User: How can a small helical binder cover a protein surface that mixes oily side chains with charged and polar ones, without burying a charge that has no partner? My target is a DUF1553 domain-containing protein from Planctomycetota, and the binder has 64 residues.

Target: MLLPGLSPNSSRVIQLPRPTGEPITLTMQPLSLGFHRRLRSRGFVAPQAPRKVARDSAGKPLRDESGLAIMTSDLGDTDYLNEVDLYHQRVAVFAIVESLQSDPHIRFTTSAPCTKELSAWIRYADALFDEMEAAGLTAGDLALLSNWTCRLSNLIESDLQKATTNFSSVAPAAPT

Starting binder: SDDEEEIEEELEEMEEEFEELFEIMLKRKKEAGDSSEDDIKLLPVMFQFYYFFELLDFLEKINQ

Predicted complex (target, then binder):
């Protein structure tokens, strides 16, 4: 593929602010096209909300016109919401580590597993998070690094809030 | 046609559930009291990854 302005080495120097010193300089790169597929091949999928039977005030199941119980998603379930938090954290860790691979100075001591087993990849993600925390990265640092990863990958732009709103509403029809 | 209308309905349902979940998690982090401002700032970024990857999964199913 040949496209003017496209380069396989689209890395960017970014800075992490430090409250008590000079900013840390990092070299980051966009996520590869294969990042999502690799997540899925490891078995990393978003958690699904538990289903529950919708009930009236007397505790009786609500039913549709066919007599079948109406099912709803329990998005308020605490265990589900904790799983979503952990999923987000692990995805952020994977994205940040991949986006930092072009930096010549960063060394991670945690080693990627040789297996496709999901449990091994979960332990790897959690060990990487612990390594980042032990090295002095804060939640704010992770937020900034994740934001840069998305920006470099064209997943988030300065006007992304507007784009998200436009996708959730009816897109403009063909020009009239 | 009918297939395109079903796809659009599924996407709209997915986006509505996604937005509801985001609001629930944002409220939860604000109410927890131990969440930093930085944790709250991370949530929209992570939901962009989440939505984008779920959209890719959906598009792959349609093309099968």
């Amino acid at each position: 593929m040949l496209l003017p302005g496209l380069s396989p080495n689209s890395s960017r120097v970014i800075q992490l602010p430090r409250p008590t010193g000079e900013p840390i300089t990092l070299t980051m790169q966009p996520l590869s096209l294969g990042f999502h597929r690799r997540l899925r091949s490891r078995g990393f999928v978003a958690p699904q909300a538990p289903r529950k039977v919708a009930r009236d005030s007397a505790g009786k199941p609500l039913r549709d016109e066919s007599g079948l119980a109406i099912m709803t998603s329990d998005l308020g379930d605490t265990d589900y919401l904790n799983e979503v938090d952990l999923y987000h954290q692990r995805v952020a860790v994977f994205a940040i580590v991949e986006s930092l691979q072009s930096d010549p100075h960063i060394r991670f001591t945690t080693s990627a597993p040789c297996t496709k087993e999901l449990s091994a990849w979960i332990r790897y993600a959690d060990a990487l998070f612990d390594e980042m925390e032990a090295a002095g990265l804060t939640a704010g640092d992770l937020a900034l690094l994740s934001n840069w990863t998305c920006r470099l990958s064209n997943l988030i732009e300065s006007d992304l809030q507007k784009a998200t709103t436009n996708f959730s509403s009816v897109a403009p029809a063909a020009p009239t | 046609s009918d297939d395109e209308e079903e796809i659009e309905e599924e996407l709209e349902e997915m986006e509505e559930e996604f937005e509801e979940l985001f609001e629930i998690m944002l409220k939860r982090k604000k109410e927890a009291g131990d969440s930093s401002e930085d944790d709250i700032k991370l949530l929209p970024v992570m939901f962009q990854f989440y939505y984008f990857f779920e959209l890719l999964d959906f598009l792959e199913k349609i093309n099968q």

Advisor: It needs matching shapes for the oily parts and partners for the polar ones. All structures and outcomes here are computed, with no experimental check. Each round mutates the parent, meaning the best binder so far.

User: Binder Glu54 and Asp57 form salt bridges with target Arg40. Asp57 also hydrogen-bonds to target His36, which Glu60 grazes. Does E54N/D57L/E60K give the target a stronger partner?

Advisor: No, a much weaker one is predicted. Leu57 still touches target Arg40, but both salt bridges and the hydrogen bond disappear. Removing acids beside an arginine probably hurts, though no single mutation can be blamed.

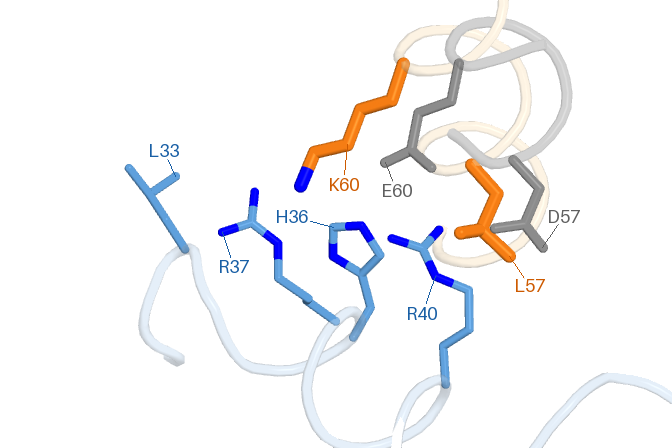
D57L and E60K near target His36, Arg37 and Arg40, with old side chains gray, new ones orange and target residues blue. In every panel, a dashed line is a polar contact in that particular model; the discussion ignores those that don't recur across predictions.

User: Binder Glu23, in helix 1, has no steady target contact. How would binding shift with E23Q?

Advisor: It would probably not shift. Gln23 only brushes target Phe167, so the charge here seems unimportant.

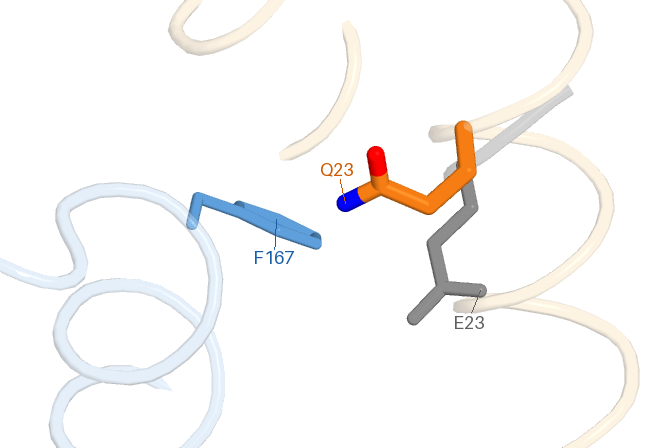
E23Q beside target Phe167.

User: Binder Tyr50, in helix 2, rests against target Ala46, Tyr87 and His88. Suppose Y50H is introduced. What happens to binding?

Advisor: It would likely improve greatly, and this becomes the parent. His50 keeps those neighbors and adds a hydrogen bond to target His88. The smaller ring may place a polar atom where tyrosine cannot, outweighing the loss of binder Glu54's salt bridge.

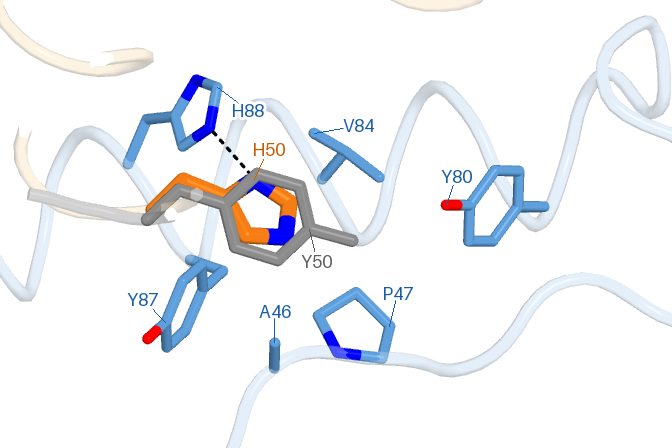
Y50H among target Ala46, Tyr87 and His88.

User: Binder Lys41 grazes target Ala143, Met46 lies against target His88, Val91 and Ala92, and Leu56 meets target His36. Should we expect K41R/M46R/L56N to improve the binder?

Advisor: No, expect a decline. Arg41 still grazes Ala143, Arg46 trades Val91 and Ala92 for target Gln89, and Asn56 lets go of His36. Lost nonpolar contact may contribute, but the three effects cannot be separated.

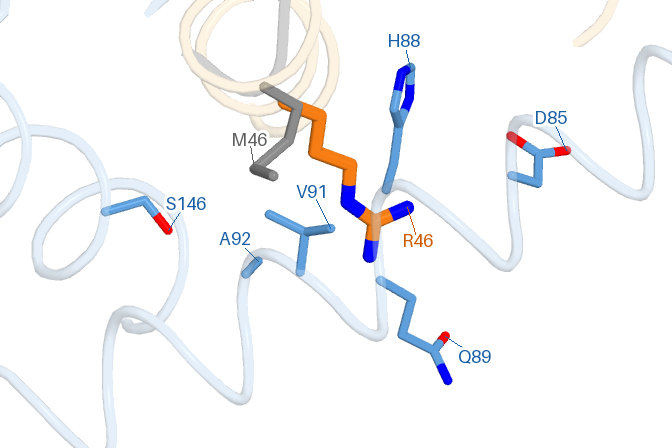
M46R near target His88, Gln89, Val91 and Ala92.

User: Binder Leu21, in helix 1, sits against target Tyr80. Where does L21Y land relative to the parent?

Advisor: Far below it in the predictions. Tyr21 reaches target Val84 as well as Tyr80, but binder Met25 loses target Val84 and Asp85. The site seems fitted to leucine, with the larger ring displacing a neighbor.

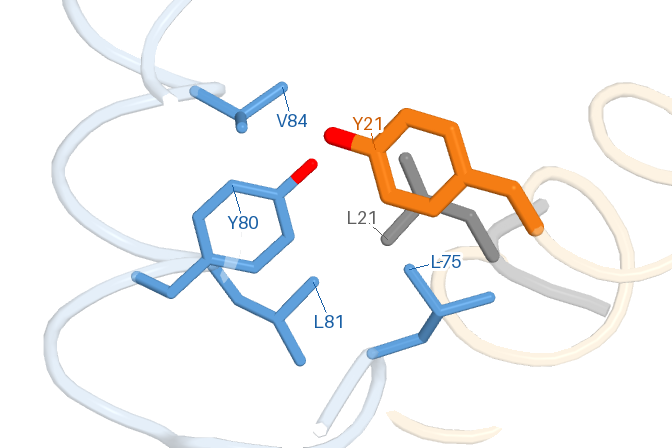
L21Y beside target Tyr80 and Val84.

User: Binder Phe18 has no steady contact, Met46 touches target His88, Val91 and Ala92, and Gln48 skims target Cys150, Ile156, Leu160 and Thr164. Does F18L/M46N/Q48I make a stronger partner?

Advisor: Yes, a stronger one is predicted, so all three join Y50H in the parent. Leu18 stays off the target, Asn46 keeps only His88, and Ile48 nestles against target Cys150, Leu155 and Leu160. Binder Glu54 also regains its salt bridge. Isoleucine plausibly suits that oily patch better than an amide, but its share is not isolated.

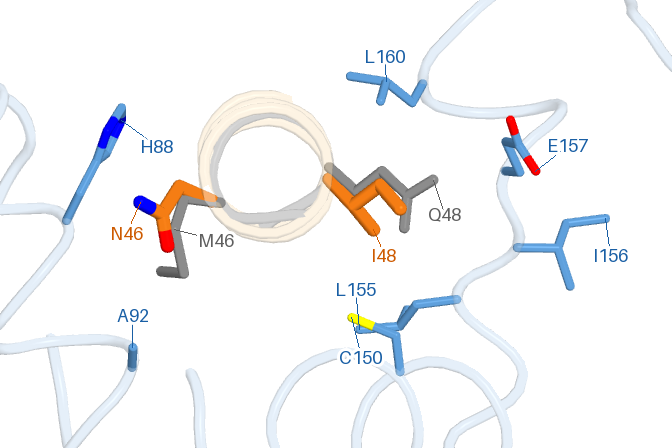
Q48I and M46N near target His88, Cys150, Leu155 and Leu160.

User: Binder Asp3, Lys27 and Leu59 have no lasting target contacts. How would D3S/K27E/L59I shift binding?

Advisor: Probably not at all. The replacements also stay clear of the target, which may explain why even a charge reversal is tolerated.

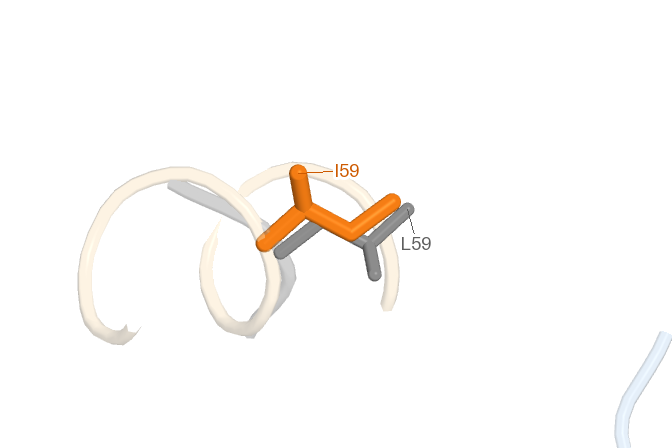
L59I, with no target residue close enough to draw.

User: Binder Glu20 touches target Leu75, Phe47 touches target His88, and Tyr51 touches target Asp159 and Ala163. What would E20D/F47E/Y51M do to binding?

Advisor: It would probably weaken severely. No reliable bound arrangement emerges, so there are no new contacts to read. Replacing an interface ring with an acid could be costly, but that is conjecture.

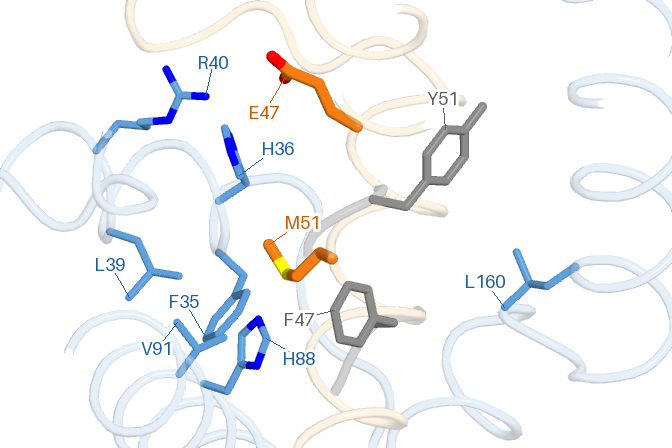
Y51M and F47E with target His36, His88 and Leu160.

User: Binder Leu21 now touches target Tyr80 and Val84. Arg28 leans on target Leu81, hydrogen-bonds to Asn82 and pairs with Asp85, while Tyr51 meets target Asp159 and Ala163. Should we expect improvement from L21N/R28M/Y51H?

Advisor: No, expect a steep decline, with the binder's placement uncertain. Asparagine lacks leucine's oily surface and methionine cannot form a salt bridge, so either could contribute.

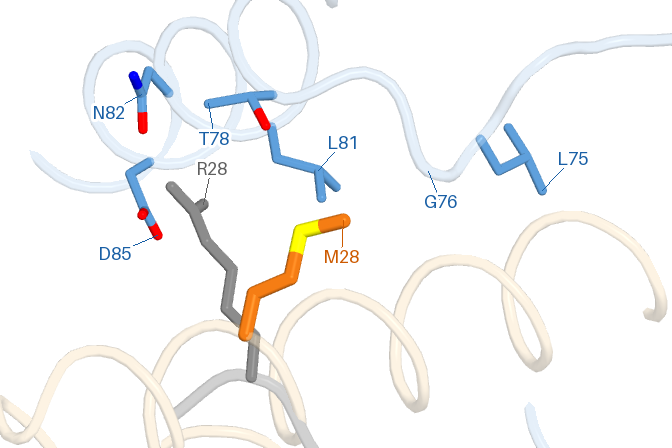
R28M near target Leu81, Asn82 and Asp85, with the variant laid onto the earlier design's pose.

User: Binder Met25 covers target Leu81, Val84 and Asp85. Where does M25Q land?

Advisor: On par with the parent, by prediction. Gln25 stays against target Leu81 and hydrogen-bonds to its backbone and to Asp85. These bonds may offset the lost nonpolar contact. The parent keeps methionine.

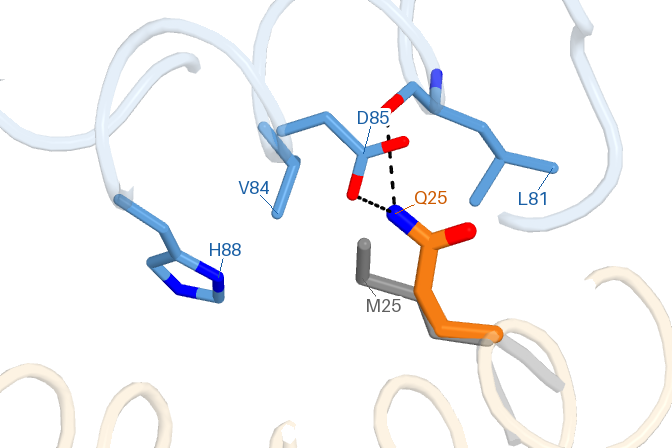
M25Q beside target Leu81, Val84 and Asp85.

User: Binder Leu11 makes no steady target contact. Does L11K give a stronger partner?

Advisor: No, an equivalent one is predicted. Lys11 also stays away from the target, so its charge presumably matters little.

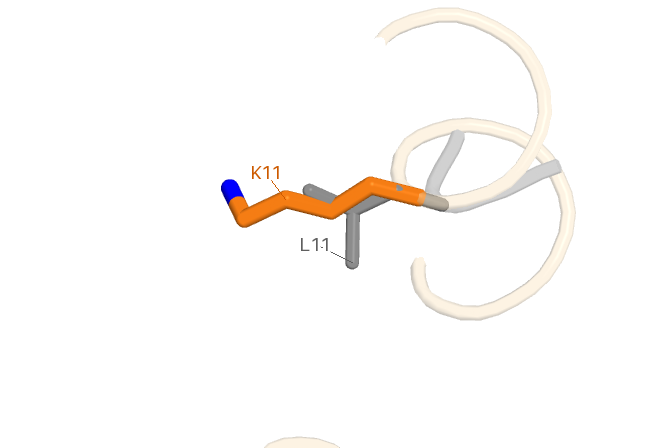
L11K, with no target residue near enough to show.

User: Binder Phe47 rests on target His88. How would binding shift with F47Y?

Advisor: It would probably hold level. Tyr47 contacts target Ala163 and Phe167 instead, while binder Phe22 takes up His88. The exchanges seem to balance.

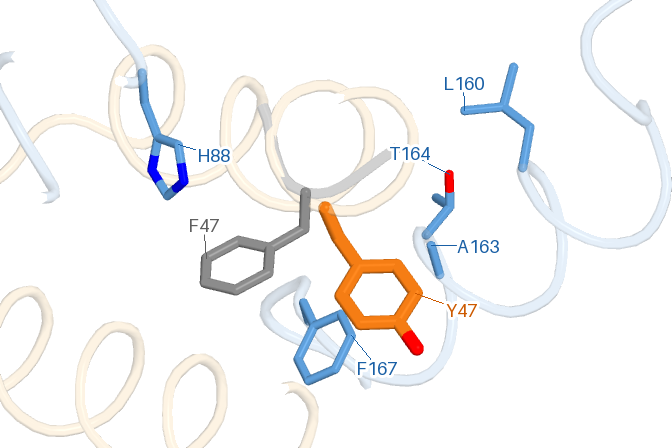
F47Y among target His88, Ala163 and Phe167.

User: Binder Leu21 touches target Tyr80 and Val84, Pro44 grazes target Leu160, and Leu56 meets target His36. Suppose we introduce L21W/P44M/L56S. What happens?

Advisor: Binding would probably weaken sharply. Trp21 leaves Tyr80 and touches target Val84 and His88, Met44 reaches target Thr164, and Ser56 retains His36. Binder Phe47 loses His88 and Glu54 loses its salt bridge. An oversized ring at 21 would fit the L21Y result, although the other mutations may contribute.

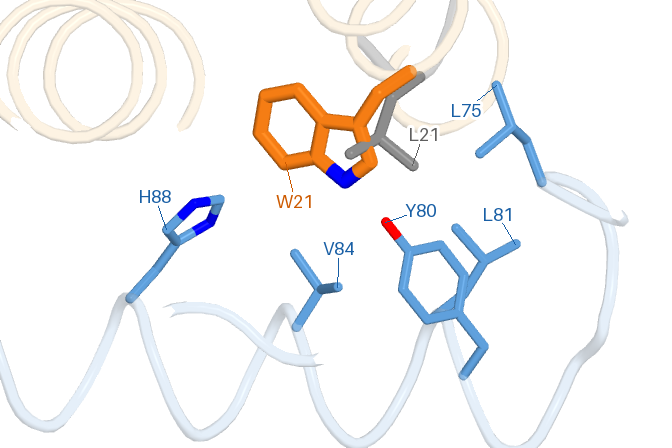
L21W near target Tyr80, Val84 and His88.

User: Binder Glu23 has no steady contact, Arg28 engages target Leu81, Asn82 and Asp85, and Phe49 sits among target Val91, Ala95, Thr149, Cys150 and Leu155. Should E23P/R28M/F49N improve the binder?

Advisor: No, expect a large decline, and no dependable picture of the complex. Proline may disrupt helix 1, methionine gives up the salt bridge, and asparagine is small and polar for that pocket. Any of them might be responsible.

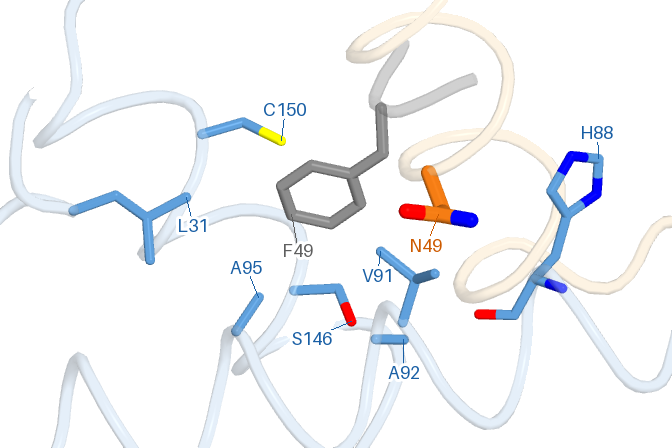
F49N near target Val91, Ala95 and Cys150.

User: Binder Tyr51 lies against target Asp159 and Ala163. Where does Y51A land?

Advisor: About level with the parent in the predictions. Ala51 touches target Leu160 instead. The ring appears dispensable, suggesting that the other mutations drove the earlier declines involving position 51.

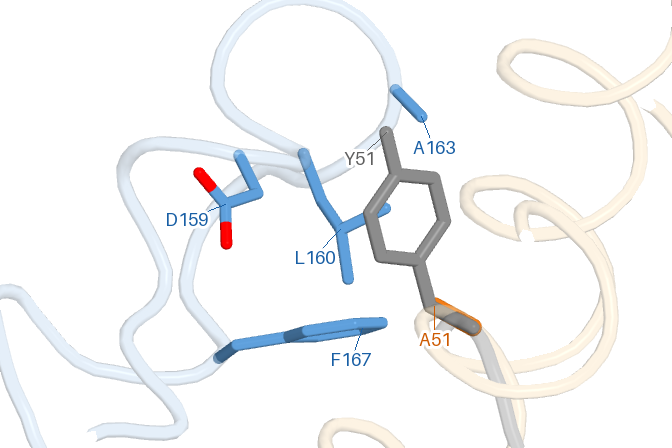
Y51A near target Asp159, Leu160 and Ala163.

User: Binder Phe49 occupies the target pocket of Val91, Ala95, Thr149, Cys150 and Leu155. Does F49K alone make a stronger partner?

Advisor: No, a far weaker one is predicted. Lys49 hydrogen-bonds to target Ser146 and keeps only Cys150 from that pocket, and the binder shifts position. One hydrogen bond probably cannot pay for losing the ring and putting a charge in oily surroundings.

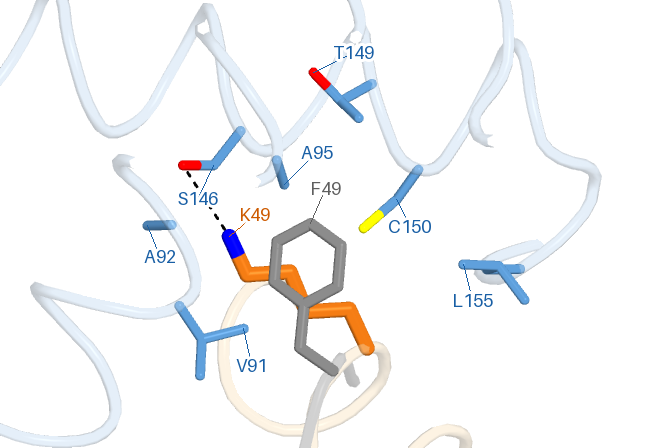
F49K among target Val91, Ser146, Cys150 and Leu155.

User: Binder Glu23 still lacks a steady contact. How would E23Q shift binding in the present parent?

Advisor: Again, it would probably not shift. Gln23 finds no lasting partner, consistent with a position outside the interface.

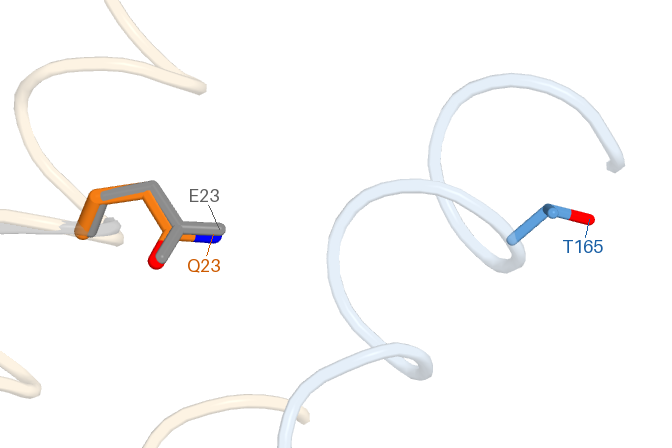
E23Q near target Thr165.

User: Binder Lys29 pairs with target Asp85, Pro44 grazes target Leu160, and Asn46 touches target His88. What would happen to binding with K29A/P44K/N46R?

Advisor: Probably little change. Ala29 loses the salt bridge, Lys44 touches target Val170 and hydrogen-bonds to its backbone, and Arg46 meets target His88 and Gln89. Gains may cancel losses. Arginine at 46 is tolerated here, so it need not explain the earlier K41R/M46R/L56N decline.

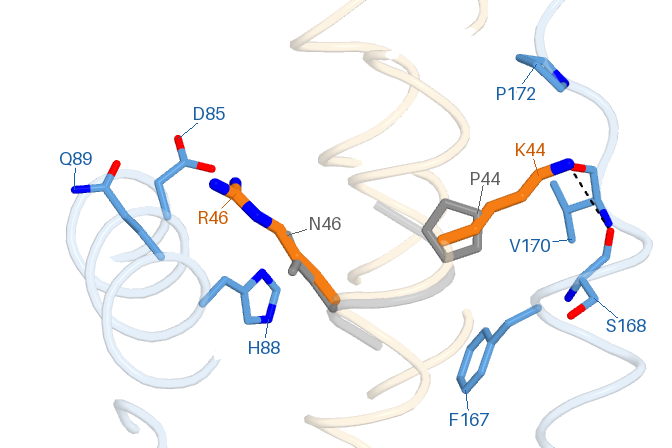
P44K and N46R near target His88, Gln89 and Val170.

User: Binder Glu17 hydrogen-bonds to target Ser73 and touches Leu75. Should we expect E17G to help?

Advisor: No, expect no meaningful change. Gly17 loses the bond and only skims target Leu75, suggesting that these contacts add little.

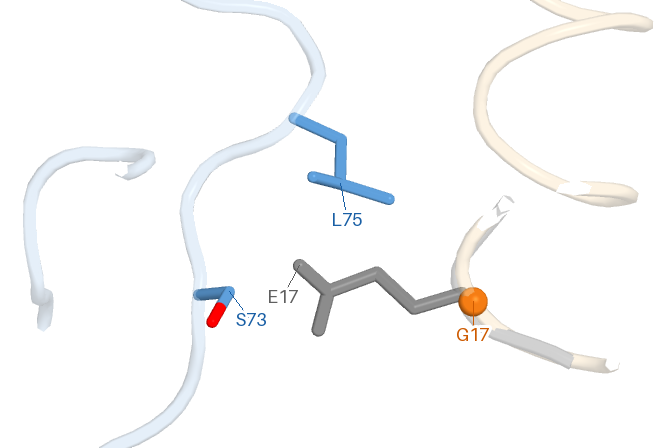
E17G beside target Ser73 and Leu75.

User: Which design is best overall?

Advisor: The one carrying F18L/M46N/Q48I/Y50H, with a confidently modelled interface and predicted binding far better than the start's.

Final binder: SDDEEEIEEELEEMEEELEELFEIMLKRKKEAGDSSEDDIKLLPVNFIFHYFFELLDFLEKINQ

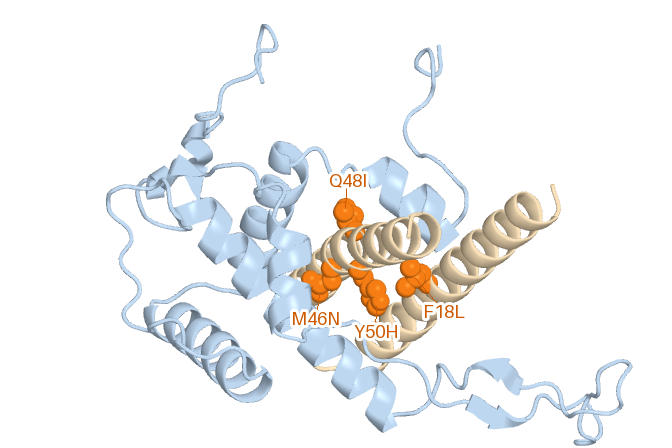
The final complex, with target pale blue, binder pale orange and side chains that differ from the start as orange spheres.

User: What does this target want from a binder?

Advisor: On helix 2, the predictions favor phenylalanine at 49 in the target's oily pocket and histidine at 50 bonding to target His88. They also favor leucine at 21 on helix 1, against target Tyr80 and Val84. Single mutations support all three.

Grouped mutations give less certain support to isoleucine at 48 by target Leu155 and Leu160, arginine at 28 facing target Asp85, and acids at 54 and 57 facing target Arg40. Binder Phe53 adds aromatic contact with target Phe35, Leu39 and Val91, but is never varied. Binder positions 11, 17, 23, 25 and 51 accept at least some replacements.

The predictions argue against bulky rings at 21, a charge or small polar group at 49, and stripping the acids that face target Arg40.